Interface mutations in a minibinder against Arabidopsis Dirigent protein 1

This site on Dirigent protein 1 from Arabidopsis thaliana poses a problem of mixed chemistry. Its loops and strands place hydrophobic side chains beside acidic and basic ones, so a binder must cover nonpolar surface while leaving the charges paired or exposed to water. All structures and binding outcomes described here come from calculation, and none from experiment.

Target sequence: YSTTTPYQGYKPEKFTHLHFYFHDVISGDKPTAVKVAEARPTTTLNVKFGVIMIADDPLTEGPDPSSKEVGRAQGMYASTAMKDIVFTMVFNYVFTAGEFNGSTIAVYGRNDIFSKVRELPIIGGTGAFRFARGYALPKTYKIVGLDAVVEYNVFIWH

Starting sequence of the 63-residue binder: MSEEDKKLLKEAEKLKKEAKKYSKENGDDGMRYQALENIVKYWKDEGGESLADLLNFYKSALL

Predicted complex (target, then binder):
Amino acid sequence: YSTTTPYQGYKPEKFTHLHFYFHDVISGDKPTAVKVAEARPTTTLNVKFGVIMIADDPLTEGPDPSSKEVGRAQGMYASTAMKDIVFTMVFNYVFTAGEFNGSTIAVYGRNDIFSKVRELPIIGGTGAFRFARGYALPKTYKIVGLDAVVEYNVFIWH
Amino acid sequence: MSEEDKKLLKEAEKLKKEAKKYSKENGDDGMRYQALENIVKYWKDEGGESLADLLNFYKSALL
Repeated sequence: YSTTTPYQGYKPEKFTHLHFYFHDVISGDKPTAVKVAEARPTTTLNVKFGVIMIADDPLTEGPDPSSKEVGRAQGMYASTAMKDIVFTMVFNYVFTAGEFNGSTIAVYGRNDIFSKVRELPIIGGTGAFRFARGYALPKTYKIVGLDAVVEYNVFIWH
Repeated sequence: MSEEDKKLLKEAEKLKKEAKKYSKENGDDGMRYQALENIVKYWKDEGGESLADLLNFYKSALL
């Protein structure tokens, strides 16, 4: 049920820089992120600890939500720190435009949203990004209530 | 520092007092207070987002 062949060597890796804006909308009539679980503490430990969200967030070229959509961030995030506002991010970033249309990158990382330096590892991908490694640098562009626009610079070796 | 920023820092201090009272009554080890401390520190260190928006984020997260 398996076949093994000798490996013949690697092709040279490509380096890709992606820049886009991630839009997490919790408020209003058409949210892109929804709460699916929360802790039931008798003593709430911080503002959101134990909340799990499912998200399908647009990725756009510019910070305006009407900017051209280049993909979707589809996955979940959870508030996983008891004394800080920190999210564990588990997402597929699915590209729907340009050279990488149909390809994805996978993120599993720690997002300390109130830190000067935020970094999320790229743990893989599909299509053009098969075997991808790299990192993403999110930076908050705008917060309104719980809604956020986050600027991403992503650096990928694939 | 603007007059608006001074007003918002006073609001943050009021929220911290409320968070301490909540912790004493509920035994949450000061988690709300620490979240407010981290938000104010982030605002001072980065200066990008308005303190009003950050405090509104905190208040919205309690709901």

Each variant is compared with the parent sequence, meaning the best design up to that point. Mutations are always in the binder, and target residues are identified as such.

The first variant, N38→R, replaces a helix 2 asparagine that hydrogen-bonds to target D84 and the backbone of target K83. Predicted binding is unchanged, and the mutation is not kept. Arginine forms salt bridges with target D84 and D112 and a hydrogen bond to the target F114 backbone. Losing the K83 bond, along with the contact between binder L54 and target F114, may offset these gains.

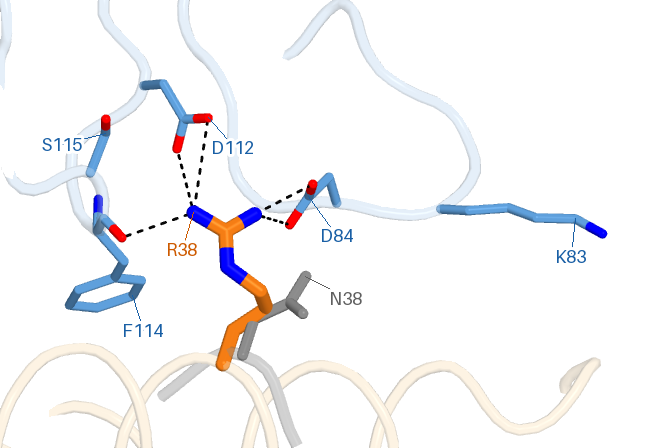
N38→R near target K83, D84, D112 and F114, with the old side chain gray, the new one orange and target residues blue. Only one of the repeated predictions is pictured each time, with dashes for its possible hydrogen bonds; only those that persist from model to model count as bonds in the text.

N26→L alters a loop residue with no steady target contact. The mutation is predicted to be neutral and is set aside. The variant cannot be placed reliably on the target, so what leucine touches is unknown.

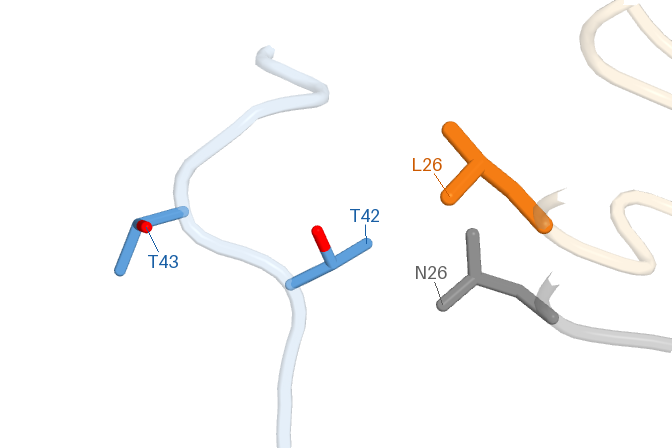
N26→L with target T42 and T43.

M31→E/N38→Q changes helix 2, where M31 grazes target M82 and N38 bonds to target K83 and D84. The pair is disfavored by the calculation and dropped. No dependable binding geometry emerges. Either the added charge or the longer amide could be responsible, since neither is tested alone.

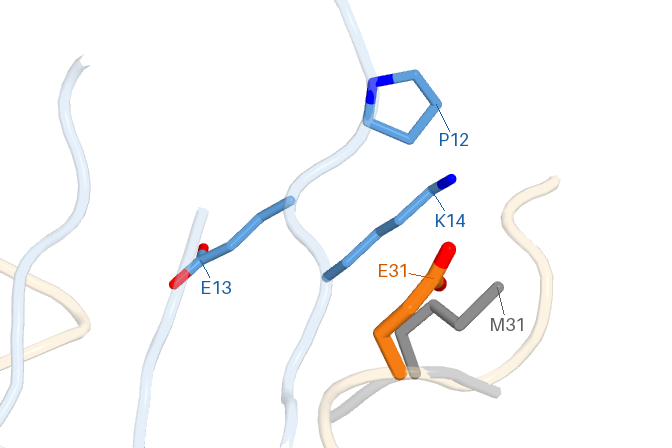
M31→E with target P12, E13 and K14, the old binder laid onto the new pose.

In helix 3, Y58→T replaces a tyrosine that has no persistent partner on the target. Predicted binding is reduced, so tyrosine stays. The variant's placement is uncertain, and interface contacts do not explain the loss; the ring may support the binder's own fold.

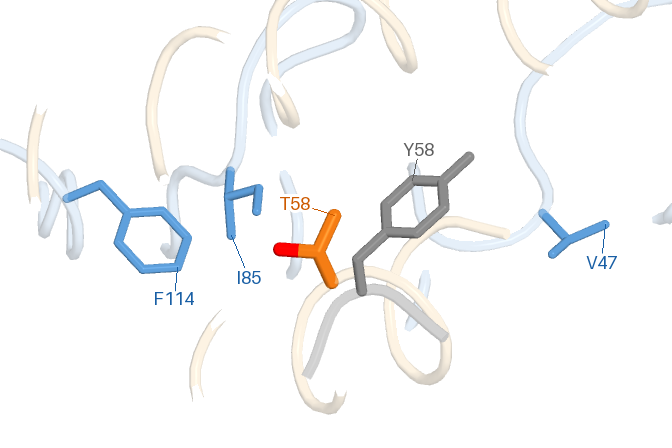
Y58→T with target V47, I85 and F114.

D29→H changes a loop aspartate that does not consistently touch the target. Predicted binding is slightly improved, and H29 enters the parent sequence. Histidine rests against target K83, suggesting that its ring adds a little packing at the edge of the interface.

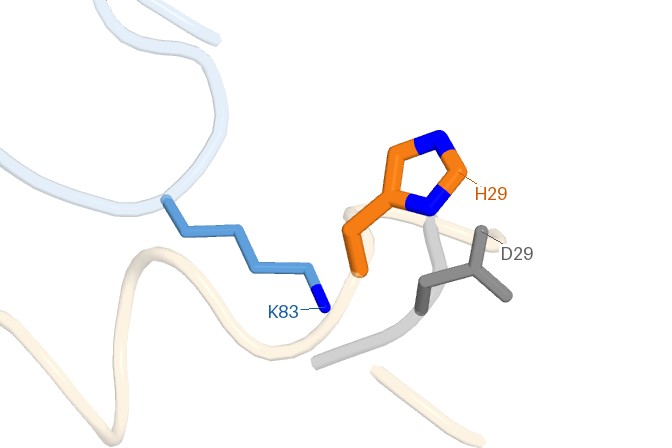
D29→H beside target K83.

L62→F enlarges a helix 3 residue that lies against target K48. The exchange is predicted to be harmless but is not adopted. Phenylalanine touches target K48 and I85, and contacts appear elsewhere with target T44, L45 and N46, yet these additions bring no net predicted gain.

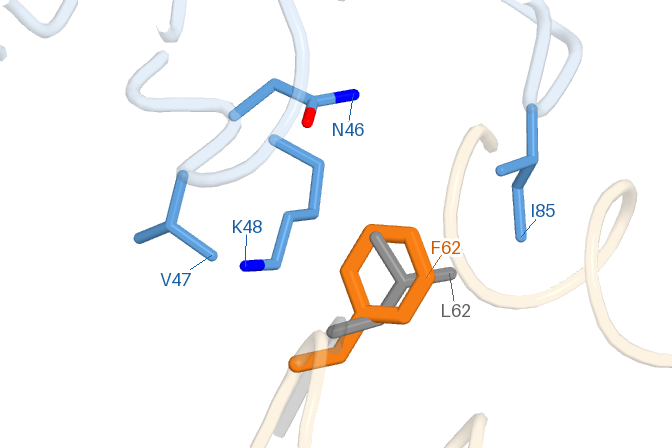
L62→F with target N46, V47, K48 and I85.

I39→G removes a helix 2 side chain that packs against target F114. This is expected to reduce affinity greatly, and isoleucine is retained. The variant has no well-defined bound position. Glycine probably both uncovers the aromatic ring and destabilizes the helix.

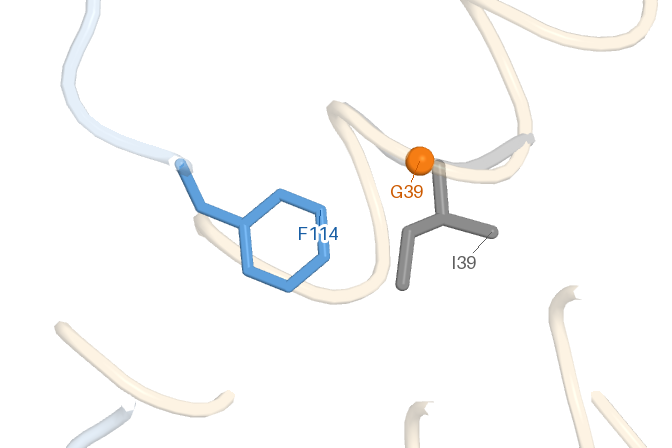
I39→G with target F114, the old binder laid onto the new pose.

E49→Y replaces the loop glutamate that contacts target T140, between helices 2 and 3. The calculation strongly disfavors it, and the parent sequence stands. No trustworthy pose is obtained, so a poor fit of the bulky ring is only a possible explanation.

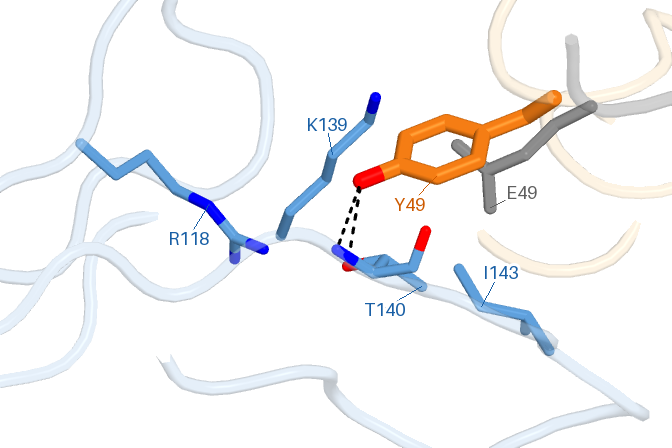
E49→Y with target R118, K139, T140 and I143.

R32→L substitutes a helix 2 arginine that only brushes target N46. The mutation is predicted to be harmful and is discarded. The resulting complex is uncertain, and so faint a contact hardly explains the loss; arginine may contribute through its charge or within the binder.

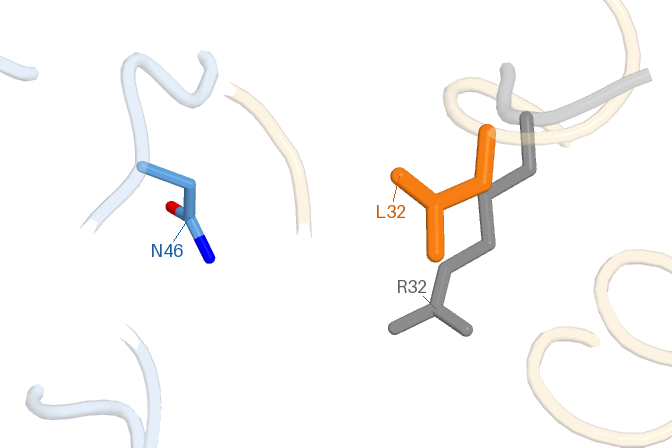
R32→L beside target N46.

Q34→N/N38→R alters successive turns of helix 2, where Q34 lightly touches target K83 and N38 hydrogen-bonds to target D84. The pair is expected to enhance affinity, and both mutations are carried forward. N34 hydrogen-bonds to target D84 and the target K83 backbone. R38 forms salt bridges with target D84 and D112, and both packs against target F114 and bonds to its backbone. Since N38→R alone is neutral in an earlier parent sequence, the mutations may be complementary, with N34 supplying the backbone bond that arginine does not make. Q34→N is not tested separately.

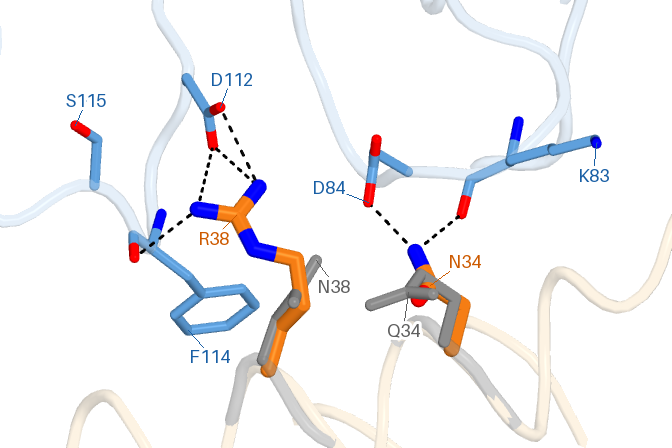
Q34→N/N38→R with target K83, D84, D112 and F114.

A35→T enlarges a helix 2 alanine that sits against target I85. Predicted binding is improved, and threonine is kept. It meets the same isoleucine, perhaps filling the space more snugly with its branched side chain. Meanwhile, binder M31 gains contact with target D84, and binder R38 loses its salt bridge to that aspartate.

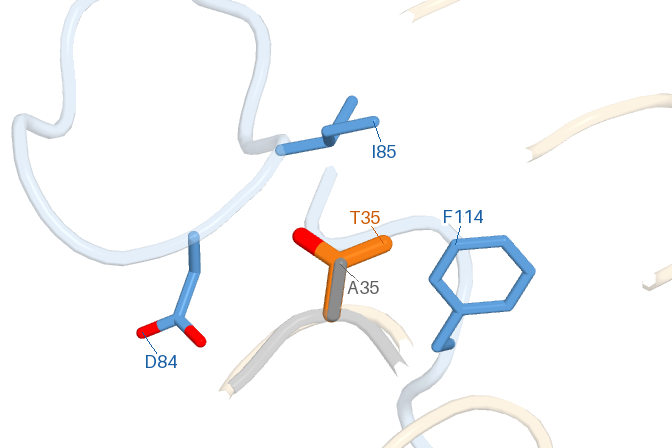
A35→T with target D84, I85 and F114.

L62→F is tried in this newer parent sequence, where leucine touches target K48 and I85. It is predicted to be slightly beneficial and is retained. Phenylalanine packs against target I85 alone. The contacts do not clearly explain the difference from the earlier neutral result, although the intervening mutations may have altered the fit around that isoleucine.

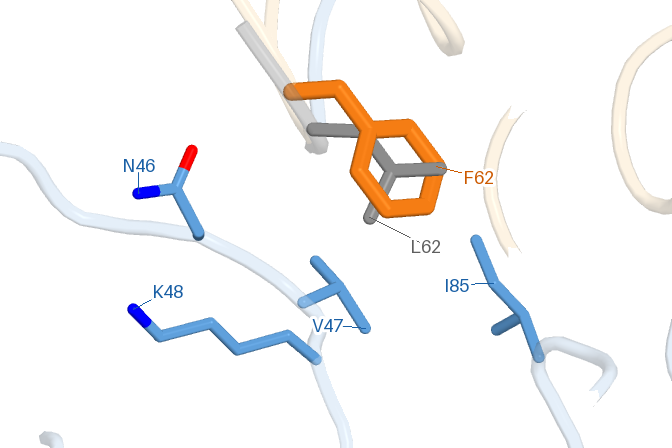
L62→F near target N46, V47, K48 and I85.

A61→Y replaces the neighboring helix 3 alanine, which contacts target V47. The calculation favors tyrosine, and it joins the parent sequence. Y61 lies against target K48, I85 and L146, and its backbone hydrogen-bonds to that lysine. The ring probably covers nonpolar surface beyond the reach of alanine. Binder R38 also regains its salt bridge with target D84, and binder Y22 bonds to the target N46 backbone.

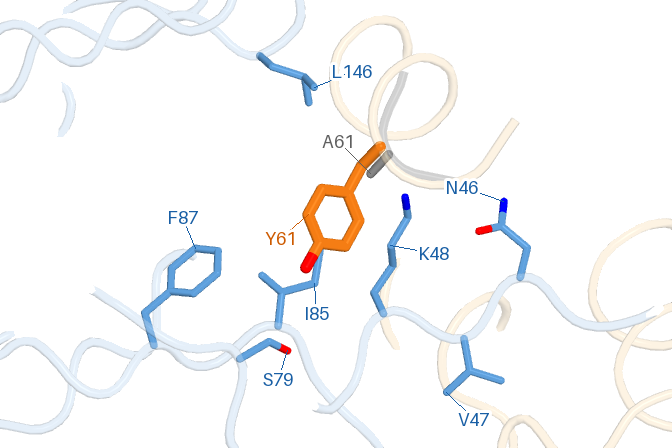
A61→Y with target V47, K48, I85, F87 and L146.

G30→E adds an acidic side chain at a loop position in marginal contact with target K83. Predicted binding is unchanged, and glycine remains. Glutamate likewise only skims the lysine and forms no salt bridge, which may be why the opposite charge brings no advantage.

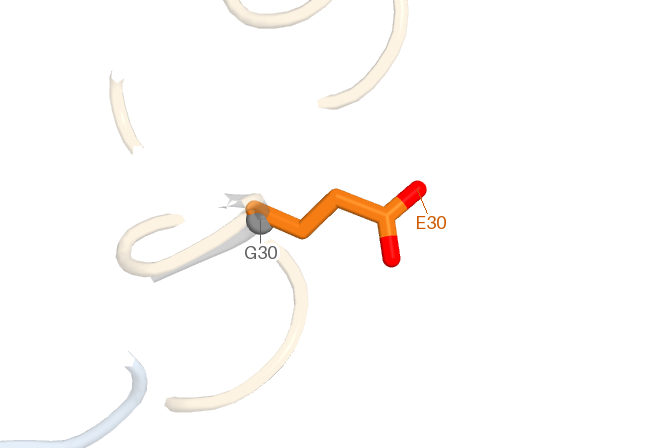
G30→E, with no target residue close enough to be drawn.

S60→A removes the hydroxyl from a helix 3 serine lying against target G145 and L146. The mutation is predicted to be neutral and is not carried forward. Alanine keeps both partners, suggesting that this packing does not need the hydroxyl.

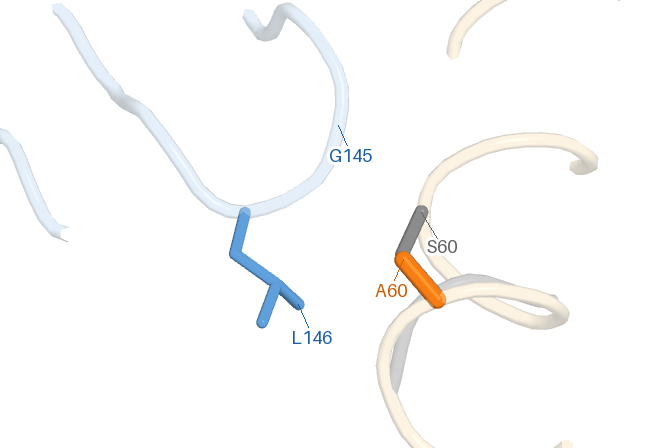
S60→A with target G145 and L146.

E49→V puts a small branched side chain in place of the loop glutamate touching target T140. It is predicted to be helpful and is adopted. Valine packs against target I143 instead, while binder L54 regains contact with target F114. A compact hydrophobic group plausibly suits the target isoleucine better than either glutamate or the much larger tyrosine.

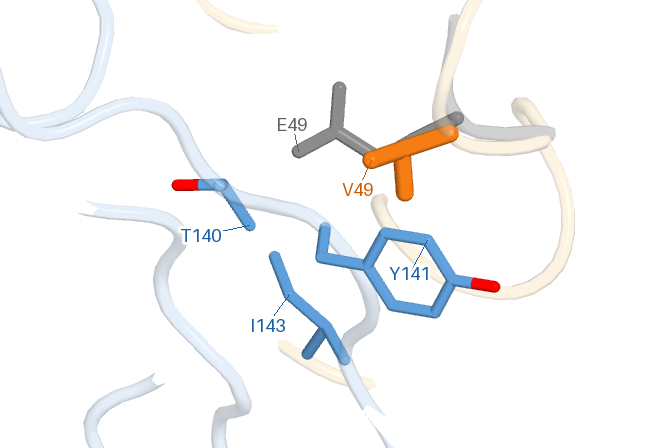
E49→V with target T140, Y141 and I143.

S60→A is repeated with V49 in place, the serine still contacting target G145 and L146. Predicted binding is again unchanged, and serine stays. Alanine preserves the same packing, supporting the inference that either small residue fits here.

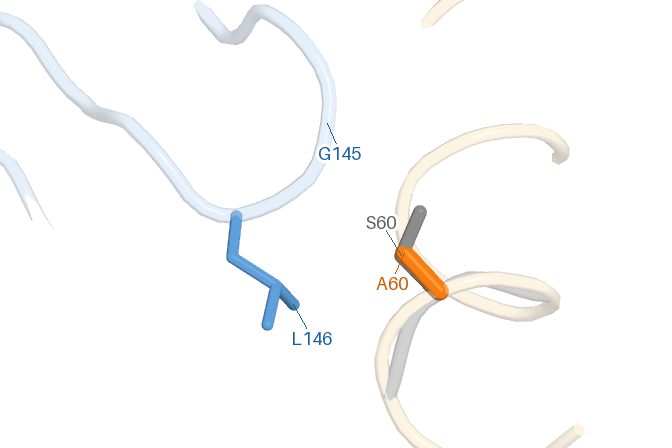
S60→A beside target G145 and L146.

V49→Y exchanges the loop valine resting on target I143 for an aromatic residue. The change is predicted to be deleterious and is rejected. Tyrosine packs against target T140 and hydrogen-bonds to its backbone, but leaves target I143, and binder L54 loses target F114. The new bond apparently cannot compensate for the lost hydrophobic packing.

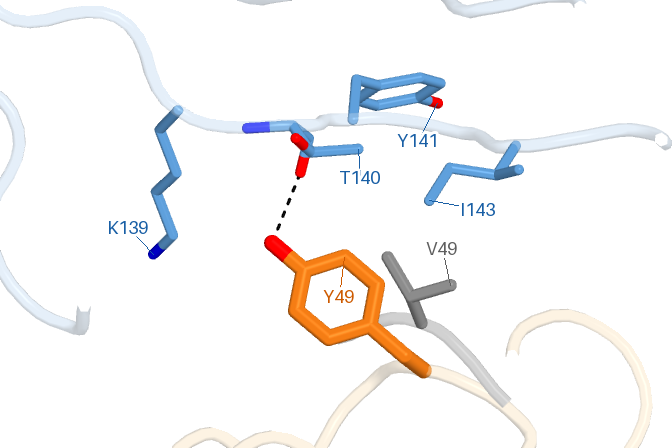
V49→Y with target K139, T140, Y141 and I143.

The best design overall carries D29→H/Q34→N/A35→T/N38→R/E49→V/A61→Y/L62→F. Its predicted binding is greatly improved over the starting sequence, and its interface is modelled with confidence.

Final sequence: MSEEDKKLLKEAEKLKKEAKKYSKENGDHGMRYNTLERIVKYWKDEGGVSLADLLNFYKSYFL

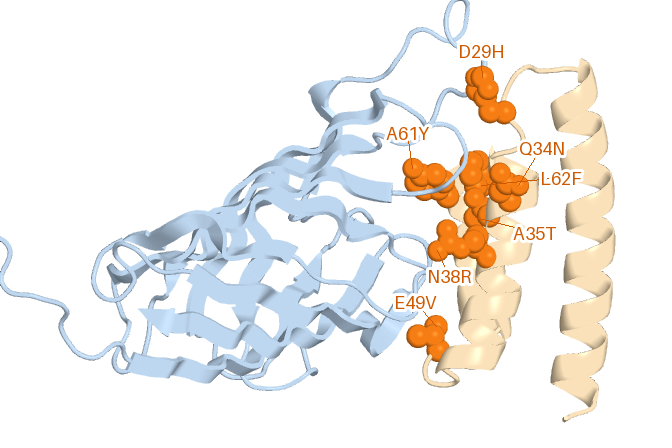
The whole final complex, with the target pale blue, the binder pale orange and side chains that differ from the start as orange spheres.

For this target, the predictions favor a hydrophobic face, built mainly from helices 2 and 3, over target I85, F114, I143 and L146. Binder I39, Y42, L54 and F57 gather around target F114, although only I39 is tested among them. Around target I85, the calculation prefers threonine to alanine at binder position 35, tyrosine at 61 and, slightly and depending on context, phenylalanine at 62. A compact valine at 49 suits target I143, while either serine or alanine serves at 60.

On the polar side, the predictions favor binder N34 and R38 together, with the short amide at the target K83 backbone and the long cation reaching target D84 and D112. Histidine at binder position 29 adds a small predicted benefit. The changes most strongly disfavored are glycine at 39 and tyrosine at 49, followed by M31→E/N38→Q, R32→L and Y58→T. The last two suggest caution even with binder residues that make little direct contact with the target.